# Substitutions in a minibinder against a DUF469 protein

A phenylalanine on a β-strand, followed by a run of glycines, marks the binding site on the target, a DUF469 domain-containing protein from Alteromonadales. All structures and outcomes described here are model predictions, and none comes from an experiment.

Target sequence: MKIEQTVKRNRRLRKKLYVGEFTIYGFEASMSFSDIDEDILDTFLDEMVDFVEARNLLISFGGGTDALNAFVCSSDRYGSASDDDRDALSTWLKTKSFIKDIDIDALVDANYAF

Starting binder, 89 residues: MEELMKKLKELIKKAEAKGAKVEPIYIDEGKVKRFPIEDDEDDSDIKRFIKELKDRLDRPPVLYFEDSRDKELIRLAVYLRIQIRKALQ

Predicted starting complex, target first:
Amino acid sequence: MKIEQTVKRNRRLRKKLYVGEFTIYGFEASMSFSDIDEDILDTFLDEMVDFVEARNLLISFGGGTDALNAFVCSSDRYGSASDDDRDALSTWLKTKSFIKDIDIDALVDANYAF
Amino acid sequence: MEELMKKLKELIKKAEAKGAKVEPIYIDEGKVKRFPIEDDEDDSDIKRFIKELKDRLDRPPVLYFEDSRDKELIRLAVYLRIQIRKALQ
């Protein structure tokens, strides 16, 4: 790799490009719901945003009253989500009686693995 | 700034091609406000979204895709929020 060789030698460039020791990680989450309406969904979305922000994380999501997919990463410029964050979210989601299925994926490169 | 506008327009077009609505949501104590973004001639929605990101750095609006669980869109939305936040600093 021509550009990869230059990046390996230059710490500032690795930091600028989020590669090498500056790789940042996030994860996907998927869940399905049982018999909820828009009001319950909106309340849940607010709670989920509060939960991840309390852990210094960012989230984006999509779906509806039947199911939701999300991607979570650190709100720090050079921070990463962690396996502890994955476990915390999984545990928190399990406290919700209306959630049927939960799938928390392994950590992936937030910038380049998609 | 023009590069960010272009990338956000690309997200909106990709979402529309997949049948999804791009809706920033504002979180305010158990009440979710939704604000659809459309790609129009004067970029008014896009400019307003960027202004809200700038004005709410401590709790910026969150991107939500109604009627779509497309993983690529959701990943791209977080990626663009990171890039926009970086450019506004």
């Amino acid at each position: 790799m021509k550009i990869e060789q230059t990046v390996k030698r230059n710490r500032r460039l690795r930091k600028k490009l989020y590669v090498g020791e500056f790789t940042i990680y996030g994860f996907e989450a998927s869940m399905s719901f049982s018999d909820i309406d828009e009001d319950i969904l909106d309340t849940f979305l607010d709670e989920m945003v509060d939960f991840v922000e309390a852990r210094n994380l960012l989230i984006s999501f999509g779906g509806g009253t039947d199911a939701l997919n999300a991607f979570v990463c650190s709100s720090d410029r050079y921070g990463s989500a962690s396996d502890d964050d994955r476990d915390a979210l999984s545990t928190w989601l399990k406290t919700k009686s209306f959630i049927k299925d939960i799938d928390i994926d392994a950590l992936v490169d937030a910038n380049y693995a998609f | 700034m023009e590069e960010l506008m272009k990338k956000l327009k690309e997200l909106i077009k990709k979402a529309e091609a997949k049948g999804a609505k791009v809706e920033p949501i504002y979180i305010d104590e158990g009440k979710v406000k939704r604000f659809p973004i459309e790609d129009d001639e004067d970029d008014s929605d896009i400019k307003r979204f960027i202004k809200e990101l700038k004005d709410r750095l401590d709790r910026p609006p969150v991107l939500y895709f109604e009627d779509s669980r497309d993983k690529e869109l959701i990943r791209l939305a977080v990626y663009l929020r990171i890039q926009i936040r970086k450019a506004l600093q």

The binder's third strand pairs with the backbone of target F61 and G63. Its first two strands face an acid-rich target helix, while its third helix lies across target L58, I59, S60 and F71. This design is the current lead at the outset.

## E to D at position 41

Binder E41 sits in a loop and makes no lasting contact with the target. Shortening it is expected to leave affinity about the same. D41 keeps the charge and also stays clear of the target, which probably explains the indifference. The substitution is not kept.

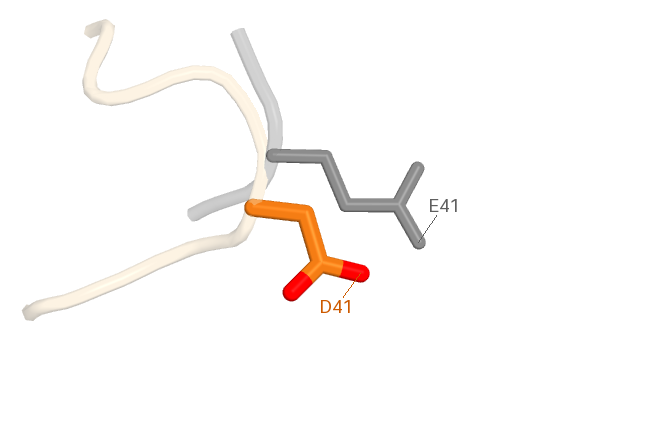
E to D at binder position 41, old side chain gray and new orange, with no target residue (blue in the close-ups) near enough to draw. Only one of the repeated predictions is pictured each time, with dashes for its possible hydrogen bonds; a bond that most other predictions lack is treated as absent in the text.

## L to F at position 63 and S to E at position 68

Binder L63, in the third strand, hydrogen-bonds through its backbone to target S60 and F61, and loop residue S68 pairs with target G63. This mutant is expected to reduce affinity and is dropped. No reliable bound arrangement emerges, so the effects of added bulk and added charge remain unresolved.

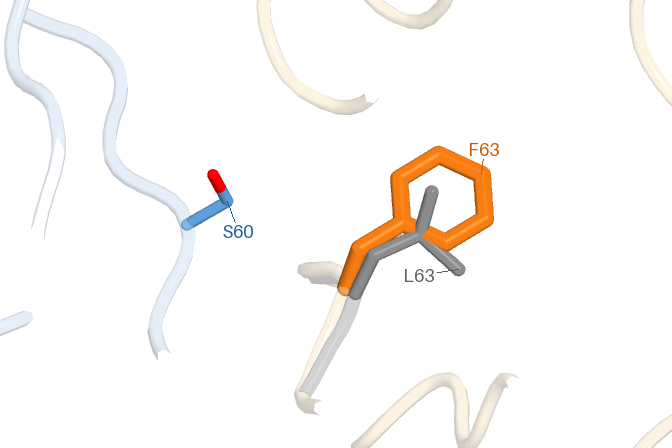
L to F at binder position 63, beside target S60.

## R to M at position 69

Binder loop residue R69 rests against target G63, A67, L68 and N69, with a backbone hydrogen bond to N69. Methionine is expected to enhance affinity, and this mutant becomes the current lead. M69 keeps all of these contacts except G63. The patch probably uses the flexible hydrocarbon part of arginine and has no need for its charge.

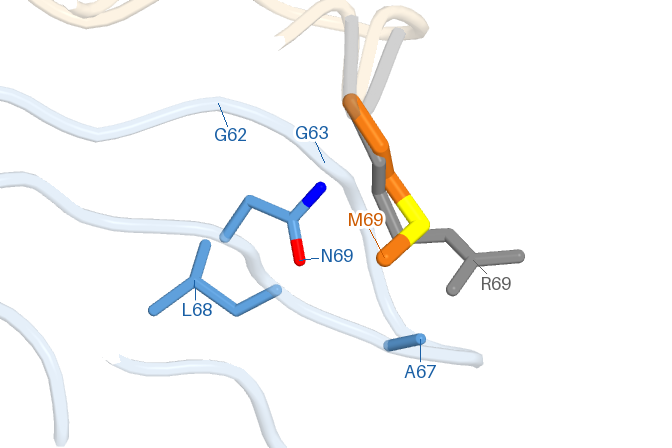
R to M at binder position 69, with target G63, A67, L68 and N69.

## Y to Q at position 64

Binder Y64, in the third strand, covers target L45, F61, G62 and G63 and hydrogen-bonds to the G63 backbone. The substitution is expected to reduce affinity sharply, so tyrosine stays. The mutant cannot be placed on the target with confidence. Glutamine plausibly lacks the broad ring needed to cover a surface of nonpolar side chains and glycines.

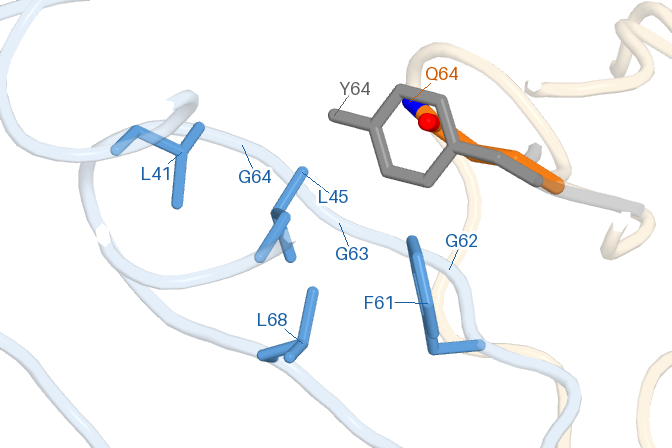
Y to Q at binder position 64, with target L45, F61, G62 and G63.

## M to H at position 69

Binder M69 lies along target A67, L68 and N69. Histidine is expected to reduce affinity greatly, and the current lead stands. There is no dependable model of its contacts. Since arginine and methionine both fit, the site may need a long, flexible chain that a short, rigid ring cannot imitate.

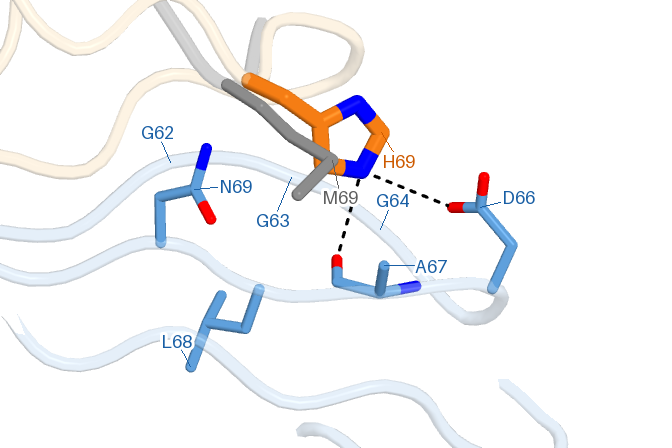
M to H at binder position 69, near target A67, L68 and N69.

## I to V at position 27 and L to F at position 63

Binder I27, in the first strand, contacts target D46 and V49, while L63 makes backbone bonds to target S60 and F61. Together the substitutions are expected to reduce affinity, and neither is kept. V27 only grazes target D46 and D50, and F63 retains just the F61 bond. Both mutants carrying F63 fare worse, which casts suspicion on it without isolating it.

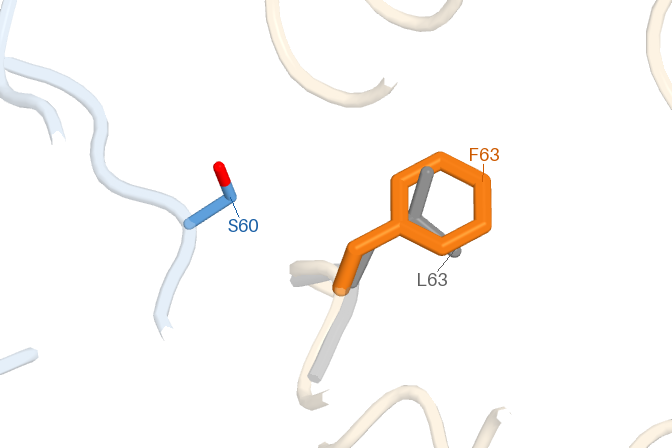
L to F at binder position 63, with target S60.

## Y to L at position 79

Binder Y79, in the third helix, touches target M1 and N111. Leucine is expected to enhance affinity and joins the current lead. L79 sits against target A110 and N111, while binder R75 gains packing against target A110, and binder V78 against target I59 and C73. A smaller side chain may let the helix settle more snugly.

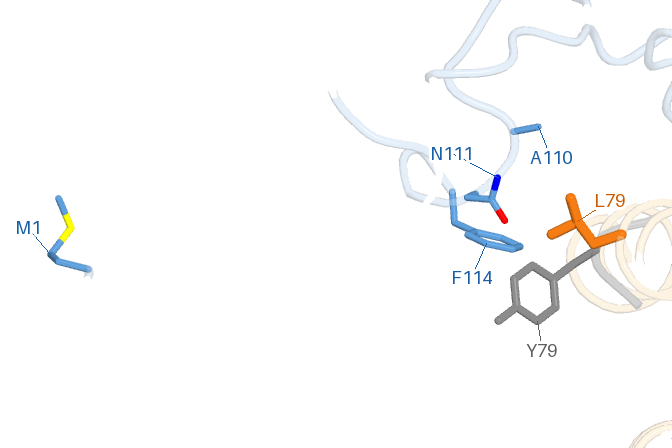
Y to L at binder position 79, with target M1, A110, N111 and F114.

## I to A at position 74

From the third helix, binder I74 reaches target S60, F61, G62, N69, A70 and F71. Little change in affinity is expected from alanine, and isoleucine remains. A74 touches only target S60 and A70, although binder M69 gains target G63. The contacts do not explain why so much packing is dispensable.

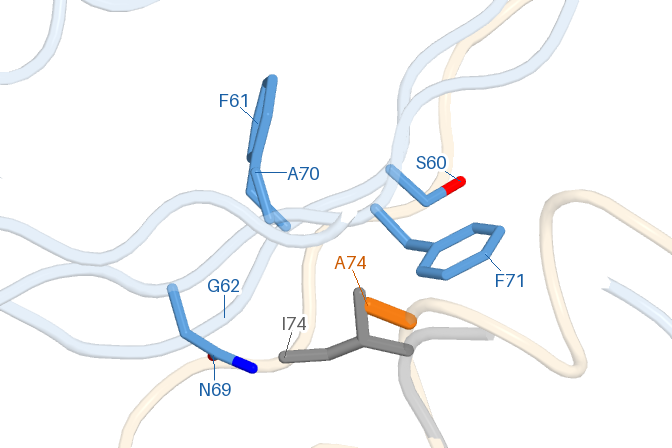
I to A at binder position 74, among target S60, F61, A70 and F71.

## I to Y at position 27 and I to M at position 82

Binder I27 meets target D46 and V49, while I82, in the third helix, only brushes target Y18, I24, L58, C73 and S74. The pair is expected to enhance affinity, and both are carried forward. Y27 makes only a glancing contact with target D46, but M82 settles against target L58. Binder I25 gains target L45, and binder R81 replaces R59 in bridging to target E53. Methionine's reach may help, though neither substitution can take the credit alone.

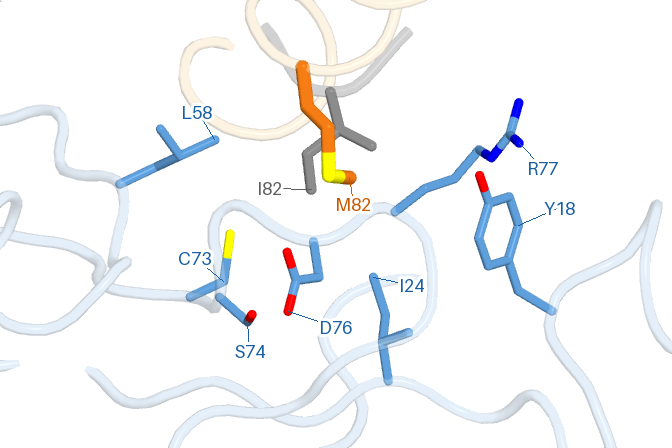
I to M at binder position 82, with target I24, L58, C73 and S74.

## I to E at position 25

Binder I25, in the first strand, leans on target L45 and F61. Glutamate is expected to reduce affinity severely and is discarded. E25 touches the same residues, so the likely cost is a charge pressed against a nonpolar patch. Salt bridges from binder R34 to target E38 and binder R75 to target E28 also disappear.

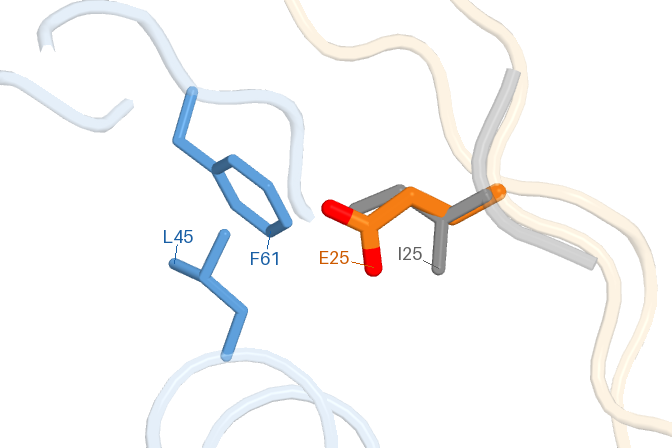
I to E at binder position 25, against target L45 and F61.

## L to M at position 79

Binder L79 contacts target A110 and N111. With methionine, expected affinity is essentially unchanged, so the current lead keeps leucine. M79 holds target A110 but loses N111. The position seems to accept either medium-sized aliphatic side chain.

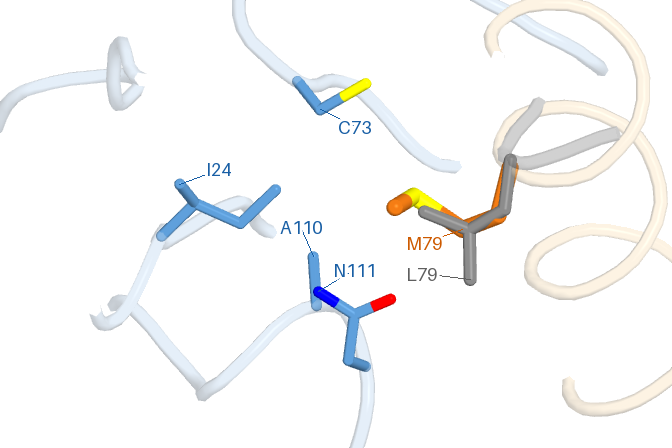
L to M at binder position 79, with target A110 and N111.

## R to T at position 75 and R to L at position 81

Both positions lie in the third helix. Binder R75 bridges to target E28, lies against F71, A110 and F114, and bonds to the target backbone nearby. Binder R81 bridges to target E53. Affinity is expected to hold roughly steady, and the mutant is not adopted. T75 still touches target F71 and F114, and L81 skims target I59. Binder R85 takes over the bridge to target E53, perhaps offsetting the losses.

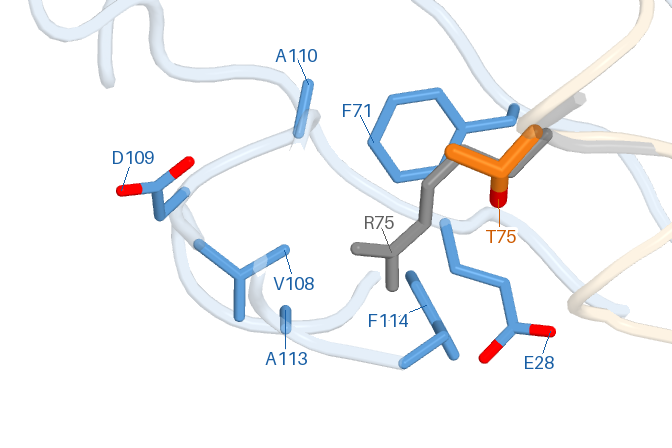
R to T at binder position 75, with target E28, F71, A110 and F114.

## P to Y at position 60 and S to T at position 68

In the loops flanking the third strand, binder P60 lightly touches target E53 and S68 pairs with target G63. The combination is expected to reduce affinity and is set aside. Y60 finds no stable partner, T68 keeps the backbone bond, and binder I25 loses target L45. Altered loop geometry from either substitution could be responsible.

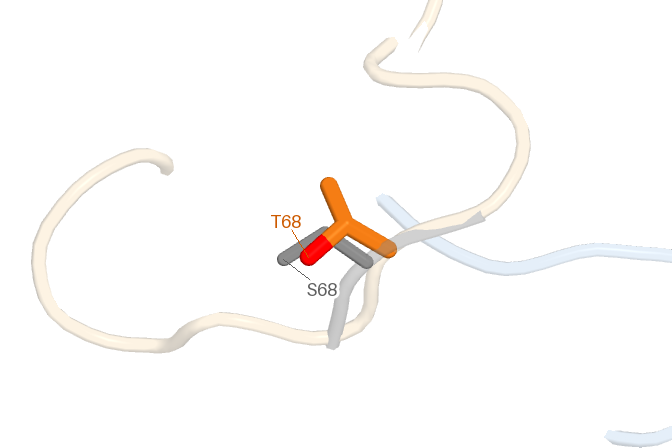
S to T at binder position 68, with no target residue close enough to show.

## Y to I at position 64 and E to D at position 72

Binder Y64 spans target L45 and F61 through G63, and E72, in the third helix, touches target F114. Reduced affinity is expected, leaving the current lead in place. D72 keeps its contact, but I64 reaches only target F61 and loses the hydrogen bond to G63. The missing ring is the likelier cause, though this mutant does not isolate it.

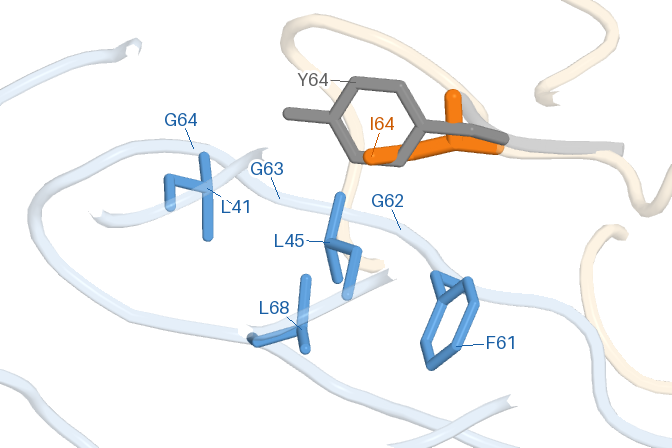
Y to I at binder position 64, with target L45, F61, G62 and G63.

## E to D at position 41 and D to G at position 67

Binder E41 has no steady partner on the target, while loop residue D67 pairs backbone to backbone with target G63. This mutant is expected to enhance affinity and becomes the current lead. D41 remains out of contact, and G67 keeps the bond. Because D41 alone makes little difference in the starting design, glycine is the probable contributor, perhaps by easing the turn or removing a charge near an acidic surface.

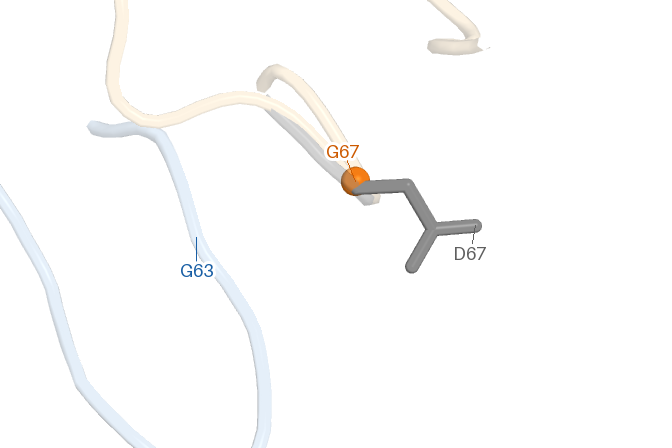
D to G at binder position 67, beside target G63.

## R to D at position 34

Binder loop residue R34 forms salt bridges with target E38 and D42. Reversing its charge is expected to reduce affinity, so arginine is retained. D34 loses the bridges and sits close to target D42, presumably turning attraction into repulsion.

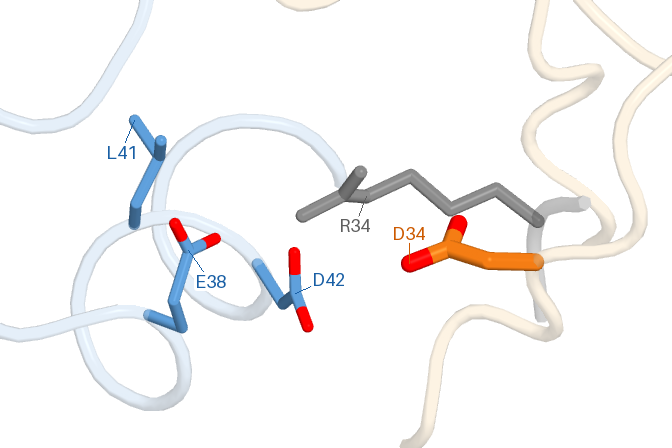
R to D at binder position 34, with target E38, L41 and D42.

## Y to R at position 64 and K to E at position 86

Binder Y64 covers target L45 and F61 through G63, while K86, in the third helix, lies against the similarly charged target R77. The mutant is expected to reduce affinity by a large margin and is rejected. R64 keeps target L45 and F61 but loses the glycines, and binder G67 loses its bond to target G63. E86 still touches target R77, a pairing that ought to be favorable, so the loss of tyrosine is the more plausible cause.

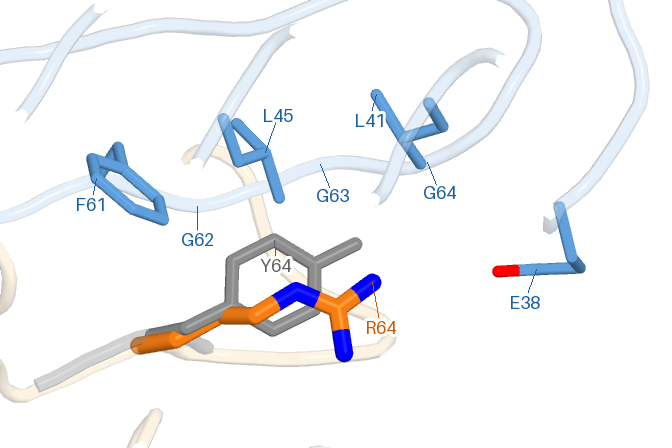
Y to R at binder position 64, with target L45, F61, G62 and G63.

## The final design and what this target wants

The best design carries Y27, D41, G67, M69, L79 and M82. Together these substitutions are expected to enhance affinity greatly over the start, and the interface is predicted with confidence.

Final sequence: MEELMKKLKELIKKAEAKGAKVEPIYYDEGKVKRFPIEDDDDDSDIKRFIKELKDRLDRPPVLYFEGSMDKELIRLAVLLRMQIRKALQ

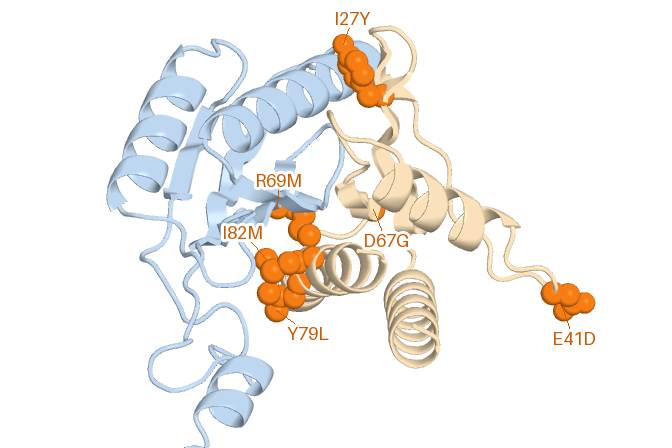
The final complex, with the target pale blue, the binder pale orange and side chains that differ from the start as orange spheres.

The predictions favor a binder whose backbone, at positions 63, 65, 67 and 68, pairs with target F61 and G63, probably helped by glycine at 67. Around that pairing they favor tyrosine at binder position 64 and nonpolar isoleucine at 25 to cover target L45 and F61, flexible methionine at 69, and arginine at 34 facing target E38 and D42. On the binder's third helix, leucine or methionine suits position 79, and M82 is favored in company with first-strand Y27. Positions 74 and 75 appear to tolerate smaller side chains despite their extensive contacts.

The predictions disfavor replacing binder Y64, placing acids at 25 or 34, and putting histidine at 69. Phenylalanine at 63 and changes at 60 or 68 also warrant caution, although that evidence comes only from paired substitutions.